# Editing an antibody Fv against a DivIVA domain-containing protein

The target is a DivIVA domain-containing protein from Micromonospora: MPVDALPNFTIVLRGYDPAQVDAVVRRAAEARVSTDPAQRSAVLSELSNTRLLVKFRGYDRSQVDDYLRQVTNLLR

The starting Fv, numbered sequentially along each chain (H: for heavy, L: for light, target residues unprefixed): VH: EVQLVESGGGLVQPGGSLRLSCAASGFIFTNYETHWVRQAPGKGLEWVAYIDPNSGDSYYADSVKGRFTISADTSKNTAYLQMNSLRAEDTAVYYCAREDLGLIGGPRGLEYWGQGTLVTVSS VL: DIQMTQSPSSLSASVGDRVTITCRASQSTSKDFAWYQQKPGKAPKLLIYSASRLQSGVPSRFSGSRSGTDFTLTISSLQPEDFATYYCQQDSKSARYTFGQGTKVEIK

Co-folded model of the target and the binder:
Amino acid sequence: MPVDALPNFTIVLRGYDPAQVDAVVRRAAEARVSTDPAQRSAVLSELSNTRLLVKFRGYDRSQVDDYLRQVTNLLR
Amino acid sequence: EVQLVESGGGLVQPGGSLRLSCAASGFIFTNYETHWVRQAPGKGLEWVAYIDPNSGDSYYADSVKGRFTISADTSKNTAYLQMNSLRAEDTAVYYCAREDLGLIGGPRGLEYWGQGTLVTVSS
Amino acid sequence: DIQMTQSPSSLSASVGDRVTITCRASQSTSKDFAWYQQKPGKAPKLLIYSASRLQSGVPSRFSGSRSGTDFTLTISSLQPEDFATYYCQQDSKSARYTFGQGTKVEIK
Repeated sequence: MPVDALPNFTIVLRGYDPAQVDAVVRRAAEARVSTDPAQRSAVLSELSNTRLLVKFRGYDRSQVDDYLRQVTNLLR
Repeated sequence: EVQLVESGGGLVQPGGSLRLSCAASGFIFTNYETHWVRQAPGKGLEWVAYIDPNSGDSYYADSVKGRFTISADTSKNTAYLQMNSLRAEDTAVYYCAREDLGLIGGPRGLEYWGQGTLVTVSS
Repeated sequence: DIQMTQSPSSLSASVGDRVTITCRASQSTSKDFAWYQQKPGKAPKLLIYSASRLQSGVPSRFSGSRSGTDFTLTISSLQPEDFATYYCQQDSKSARYTFGQGTKVEIK
């Protein structure tokens, strides 16, 4: 998955809060291009422990989970 | 240890009411949605309802909508199913189960179930 | 109104056989699709979630796949403890859940 291409998640019923997803995706993208190991480690820790609000309308959770799993593998 | 314990089943006449309880322990109750799923004797599984205990948002199968109400008391780590206007076809074992919707990358499904409580609707 | 048509309704197989159970959704759905195993007198147990992801503690002989609206559970080499009824389930876009009718697997 290219670091400079942001995903286009589908809005569904019972999805993740878009604002929270957008923030996590931005931090992950920044860590991906960073030369700072502490920044990478912080994002990896965040991705392993984060719970997001589930909204009446929000981003498709499977799509978000798949994307963030791929990013986690790339940050390792 | 994760536990879900259903109670409140029994024999009731058609048109009657019954309240089921699902007592939760061993996990953070508000991190999970609680579902009710029923199984008529010798039949398959039928989803009934779920609730998000933080928001109180609830959803129902068409077969029970307007008759059943799901609720939660977070101070007691307990979900409830209030069943009104009961019919013979509501006879089933009622299970509660939990789903984790908020954890990134977590399982999508009913990962832990209680043992069930039998509801019999008969004249 | 998504209907789940599960097939076969029952099957008999020998230990070591490859077993395949199919579930068809009446319309296009999300990938949030699960498989459950239920033994007599017990609550169901989650086997597969998100169509193909194996739940923790479930043996690797179980696998799931999707092709369009067709979802498949495969047991690569049937074991005596796999005698059970299997249910598919999907999470609809209307925030409702639907189970298939079940498939009873009996050992010959």

Every structure and binding outcome here comes from calculation, not from experiment.

## 1. H:D100E

H:D100, in CDR-H3, forms a salt bridge with R51 in a target loop. The edit lengthens the acidic side chain by one methylene. Predicted affinity is higher, and this design becomes the baseline.

H:E100 keeps the salt bridge, and its neighbor H:L101 now packs against V54. The longer reach may let the carboxylate meet R51 while the loop settles more closely on the target.

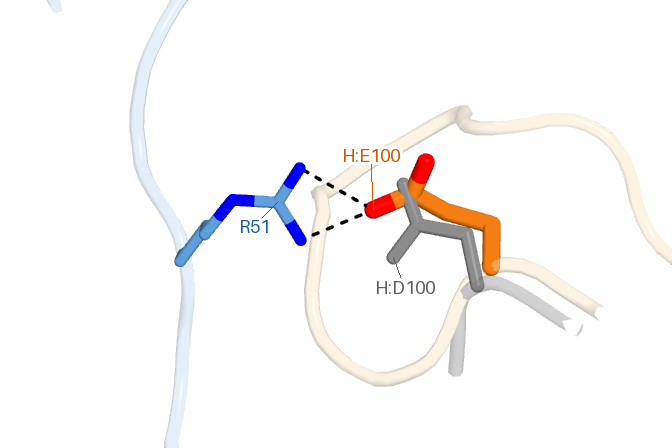
H:D100E beside target R51, with the old side chain in gray, the new one in orange and target residues in blue. These views use one predicted model apiece and draw its polar contacts as dashes; only those that persist from model to model count as bonds in the text.

## 2. H:L103W

H:L103, further along CDR-H3, lies against R51 and hydrogen bonds to Y16 through its backbone. Replacing it with tryptophan is predicted to be very harmful, so leucine stays.

The calculation finds no reliable bound arrangement, leaving no new contacts to interpret. A rigid indole may be too large for the space that leucine occupies.

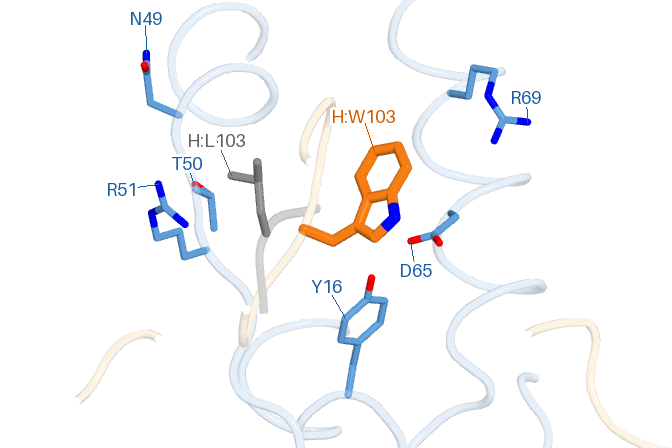
H:L103W with target Y16, T50, R51 and D65.

## 3. H:G105K

H:G105 in CDR-H3 touches the target only through a backbone hydrogen bond to D65. With lysine here, the Fv is expected to be a stronger binder, and the edit joins the baseline.

H:K105 keeps the bond to D65 and adds a backbone bond to R69. Its side chain runs along the helical residues L47, L68 and R69 and hydrogen bonds to T72 and the backbone of L47. Next door, H:I104 gains packing against Y16 and L47. Lysine probably suits the site because its methylenes cover nonpolar surface that glycine leaves bare, while its amine reaches polar partners beyond.

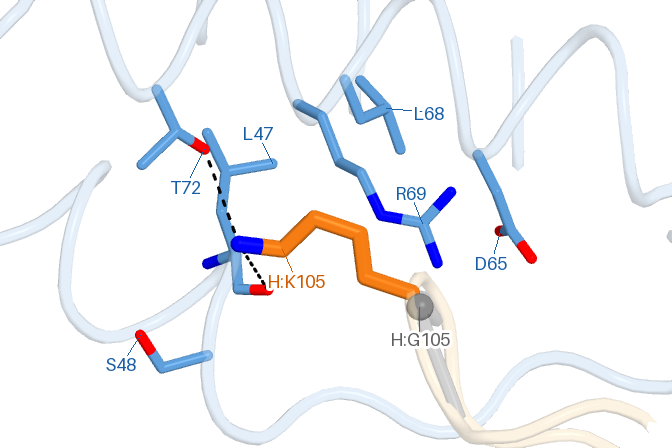
H:G105K among target L47, D65, L68, R69 and T72.

## 4. H:L103F

This edit puts phenylalanine in place of the leucine that rests on R51 and bonds through its backbone to Y16. The calculation strongly disfavors it, and the baseline is unchanged.

No trustworthy complex emerges. Phenylalanine is smaller than tryptophan and still hydrophobic, so the shared result suggests that greasiness is not enough here. The site may need leucine's compact, branched shape.

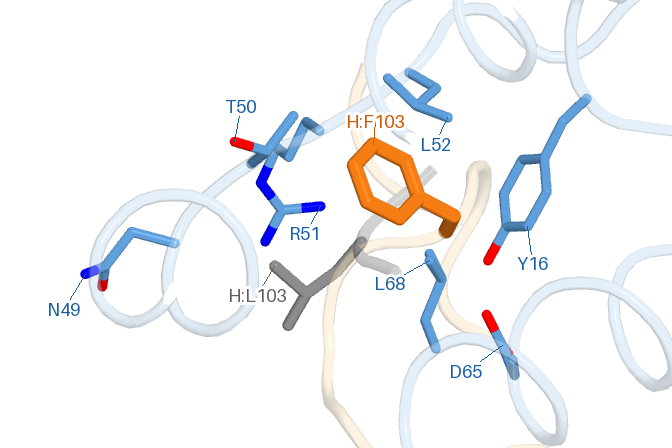
H:L103F with target Y16, T50, R51 and L52.

## 5. H:L103W

Tryptophan is tried again, now with H:K105 present, at the leucine that contacts R51 and Y16. Predicted affinity is much lower, and the edit is dropped.

The placement of the Fv is again uncertain. The extra contacts around H:K105 apparently cannot offset an aromatic ring two positions away.

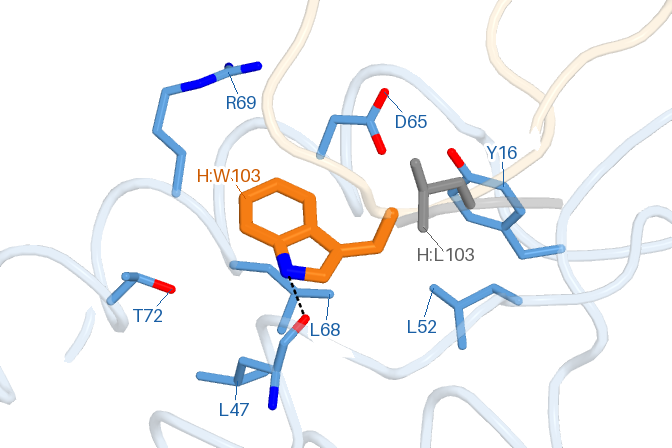
H:L103W with target Y16, L47, L52 and L68.

## 6. L:D32Y

L:D32 in CDR-L1 hydrogen bonds to S62 on a target helix. Exchanging it for tyrosine is expected to give a far weaker binder, so the baseline keeps aspartate.

The model cannot settle on a binding mode. Tyrosine can form hydrogen bonds too, but its hydroxyl lies much farther from the backbone and may overshoot S62. The lost negative charge could also matter.

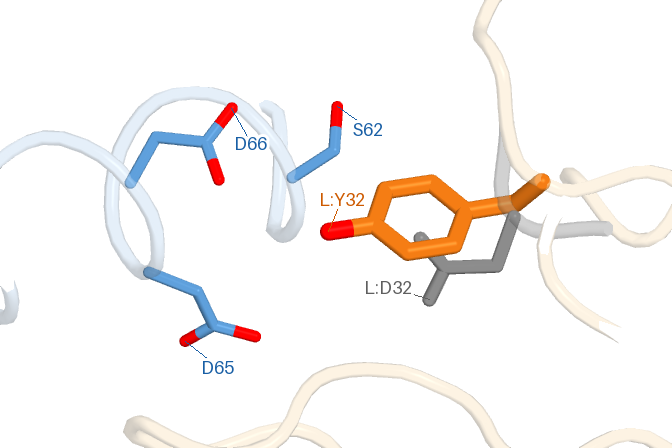
L:D32Y near target S62, D65 and D66.

## 7. H:R108P

In the baseline, H:R108 of CDR-H3 packs against R61, which brings like charges close together. The edit substitutes proline. It is predicted to be very harmful and is not kept.

There is no dependable structure to inspect. Proline removes the possible repulsion, but it also gives up the packing, lacks an amide hydrogen and restricts the backbone. A distorted CDR-H3 is a plausible cause, so this result says little about whether the positive charge itself is useful.

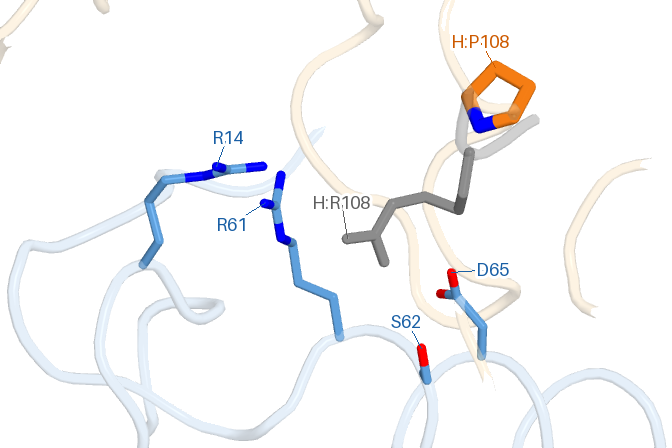
H:R108P with target R14, R61, S62 and D65.

## 8. H:E100Y

H:E100 holds the salt bridge to R51, and this design replaces it with tyrosine. Predicted affinity falls sharply, and glutamate remains in the baseline.

The Fv has no well-defined position on the target. An aromatic ring can stack on arginine in principle, but here it seems a poor substitute for an opposite charge.

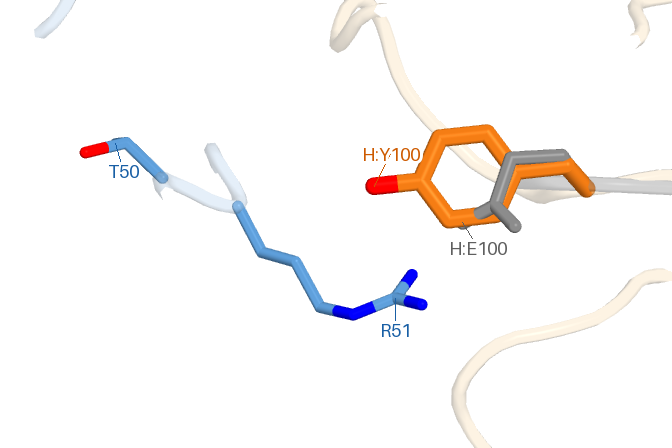
H:E100Y beside target T50 and R51.

## 9. H:I104H

H:I104 in CDR-H3 nestles among Y16, L47, T50, L52 and L68, and its backbone pairs with that of T50. Histidine at this position is strongly disfavored by the calculation, so isoleucine stays.

No convincing complex is predicted. The surroundings are largely hydrophobic, and burying a polar imidazole there would probably cost hydration without supplying suitable partners. Its flat ring may also fill the space poorly.

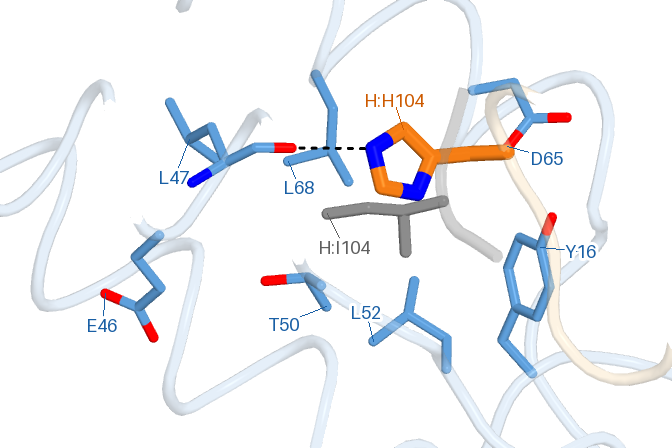
H:I104H among target Y16, L47, T50, L52 and L68.

## 10. H:E100G

Here the glutamate paired with R51 becomes glycine, losing its side chain entirely. The design is expected to be a much weaker binder and is set aside.

Its bound geometry is unresolved. Glycine adds no bulk, so crowding alone cannot explain both this result and the one for tyrosine. The missing salt bridge is the simpler common cause, though glycine may also loosen the loop.

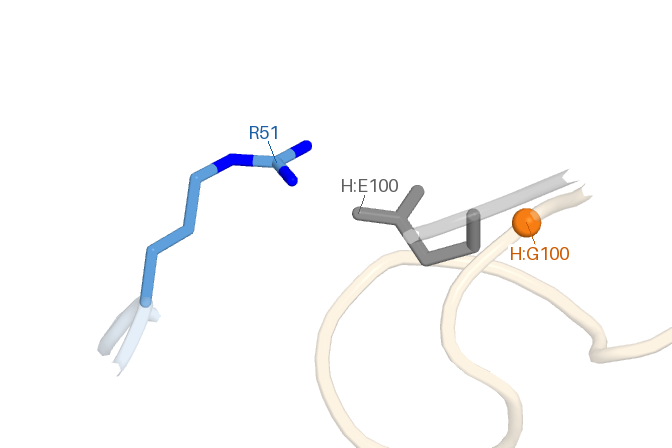
H:E100G beside target R51.

## 11. H:Y50F

H:Y50 in CDR-H2 hydrogen bonds to R14 in the starting design, but only grazes that loop residue in the baseline. Removing its hydroxyl is predicted to be harmless. With no clear gain, the baseline retains tyrosine.

H:F50 packs against R14. The hydroxyl appears dispensable at this stage, and the ring's closer contact makes little computed difference.

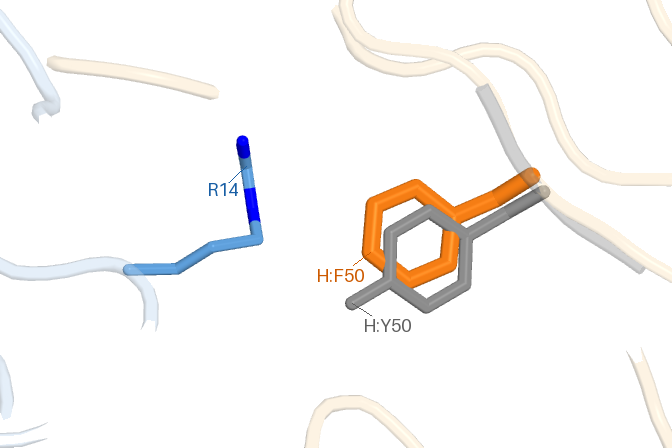
H:Y50F beside target R14.

## 12. H:Y50K

The same tyrosine, in slight contact with R14, now becomes lysine. Predicted affinity is far lower, and the edit is discarded.

The calculation yields no credible docking arrangement. Lysine would put a positive charge near R14 and remove the ring that tyrosine and phenylalanine share. That ring may also support the antibody's own loops, and the result does not separate these explanations.

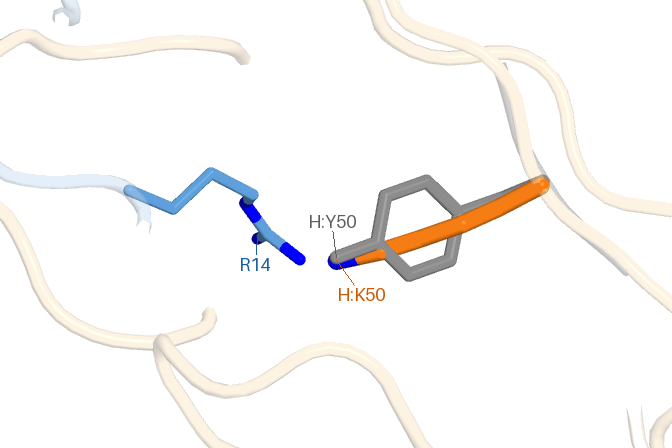
H:Y50K beside target R14.

## 13. H:L101I

H:L101 in CDR-H3 packs against V54 and makes a backbone hydrogen bond to R61. Changing it to isoleucine leaves predicted affinity about the same, and the baseline keeps leucine.

H:I101 preserves both interactions. The backbone bond needs no particular side chain, and V54 seems to accept either branching pattern in a hydrophobic residue of this size.

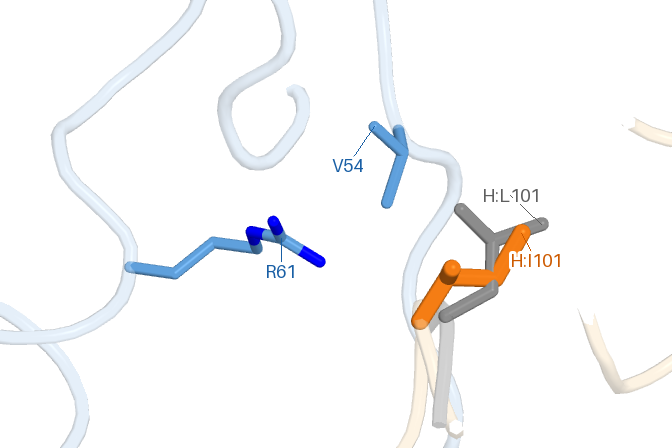
H:L101I with target V54 and R61.

## 14. H:E100K

This edit reverses the charge of the glutamate that forms the salt bridge with R51. It is predicted to be very harmful, so the baseline stands.

The complex cannot be modelled with confidence. Lysine would be expected to repel R51. Taken together, aspartate, glutamate, tyrosine, glycine and lysine suggest that the position needs an acid first, with length as a refinement.

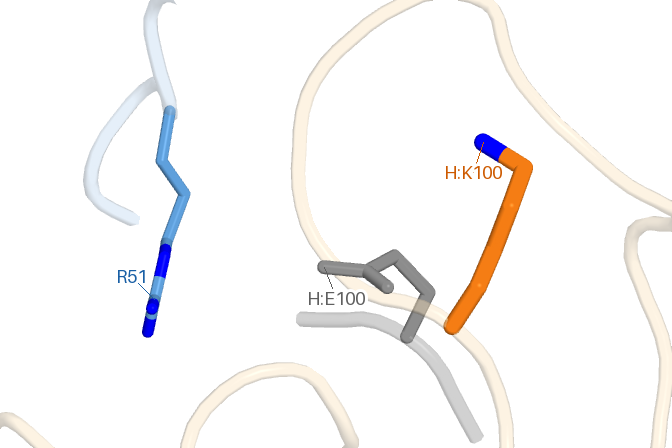
H:E100K beside target R51.

## 15. L:K93Y

L:K93 in CDR-L3 makes only marginal contact with L13, on a target strand. Tyrosine in its place is favored by the calculation and is carried into the baseline.

L:Y93 packs against V12 on that strand, while H:R108 loses its packing against R61. The ring probably offers valine a better nonpolar surface than a flexible lysine does. Removing a positive charge from a binder facing several arginines may contribute as well.

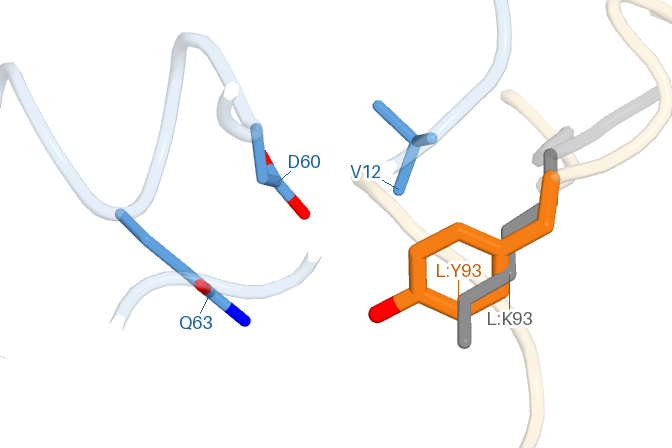
L:K93Y with target V12, D60 and Q63.

## 16. L:R53Y

L:R53 in CDR-L2 lies against R69, another close pairing of like charges. Swapping it for tyrosine is predicted to be harmless, with no clear benefit, and the edit is not adopted.

L:Y53 still packs against R69, now without the charge conflict. Elsewhere, H:R108 regains its packing against R61, and L:D32 loses its hydrogen bond to S62. These shifts may cancel, or the original repulsion may simply be mild.

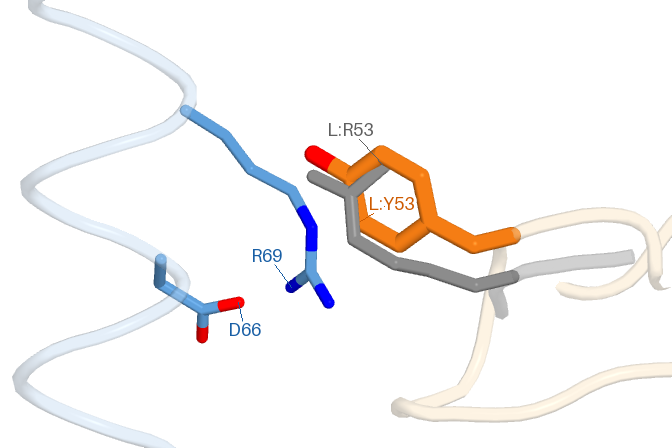
L:R53Y near target D66 and R69.

## 17. L:D32Y

The aspartate that hydrogen bonds to S62 is again replaced by tyrosine, this time alongside L:Y93. The Fv is expected to be a far weaker binder, and aspartate is retained.

Once more there is no reliable bound structure. Design 16 loses the S62 bond with little net effect, which hints that tyrosine's bulk or the missing charge matters more than that bond alone.

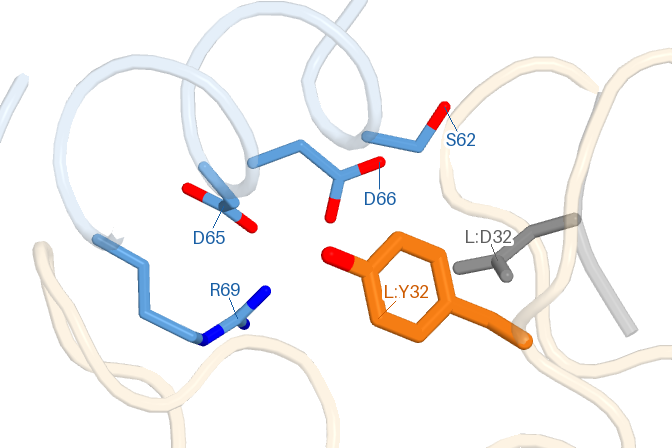
L:D32Y near target S62, D65, D66 and R69.

## 18. H:L103W

H:L103 still packs against R51 and bonds through its backbone to Y16 when tryptophan is tried on the updated baseline. The calculation strongly disfavors the edit, and leucine stays.

The binding mode remains undetermined. The same result on different backgrounds points to a local problem with size or shape.

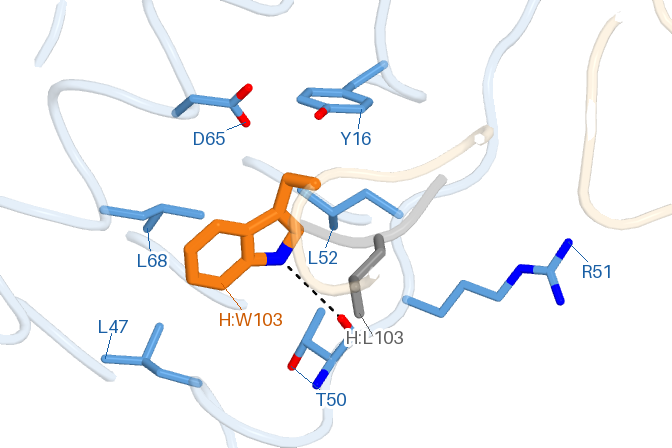
H:L103W with target Y16, T50, R51 and L52.

## The best design

The best design combines H:D100E, H:G105K and L:K93Y: VH: EVQLVESGGGLVQPGGSLRLSCAASGFIFTNYETHWVRQAPGKGLEWVAYIDPNSGDSYYADSVKGRFTISADTSKNTAYLQMNSLRAEDTAVYYCAREELGLIKGPRGLEYWGQGTLVTVSS VL: DIQMTQSPSSLSASVGDRVTITCRASQSTSKDFAWYQQKPGKAPKLLIYSASRLQSGVPSRFSGSRSGTDFTLTISSLQPEDFATYYCQQDSYSARYTFGQGTKVEIK

Its predicted affinity is much higher than that of the starting Fv, though the modelled interface is only moderately confident. Some contacts also shift at unedited positions. The starting salt bridges to R14 are gone, H:Y59 packs against that arginine, and H:E33 pairs with R61 instead.

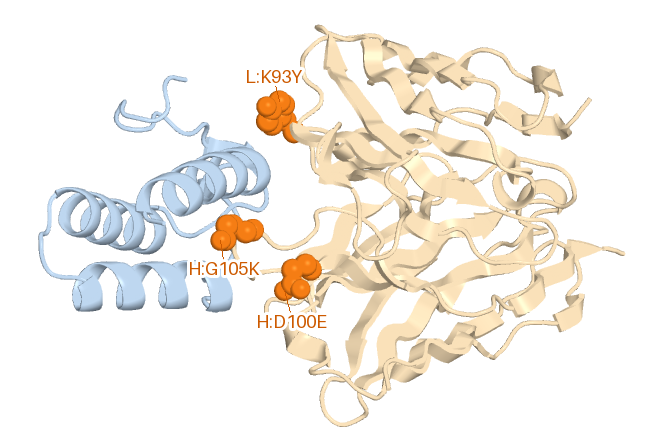
The whole final complex, with the target in pale blue, the binder in pale orange and side chains that differ from the start as orange spheres.

## What this target wants from a binder

The predictions favor an interface carried mainly by CDR-H3. Target R51 calls for an acid at H:100, preferably glutamate, and a compact aliphatic residue such as leucine at H:103. The hydrophobic patch of Y16, L47, L52 and L68 suits isoleucine at H:104, while backbone bonds from H:G102 to L52 and H:I104 to T50 hold the loop in register. At H:105, lysine supplies a long nonpolar stem for L47 and L68 and a polar tip for T72.

Around this core, the calculations favor tyrosine at L:93 against V12 and keeping aspartate at L:32 near S62. They accept leucine or isoleucine at H:101, tyrosine or phenylalanine at H:50, and arginine or tyrosine at L:53.

They disfavor losing the acid at H:100, aromatic rings at H:103, histidine at H:104, proline at H:108, lysine at H:50 and tyrosine at L:32. Added bulk is predicted to help where the old residue leaves nearby target surface unused, and tends to hurt where a side chain already fits closely.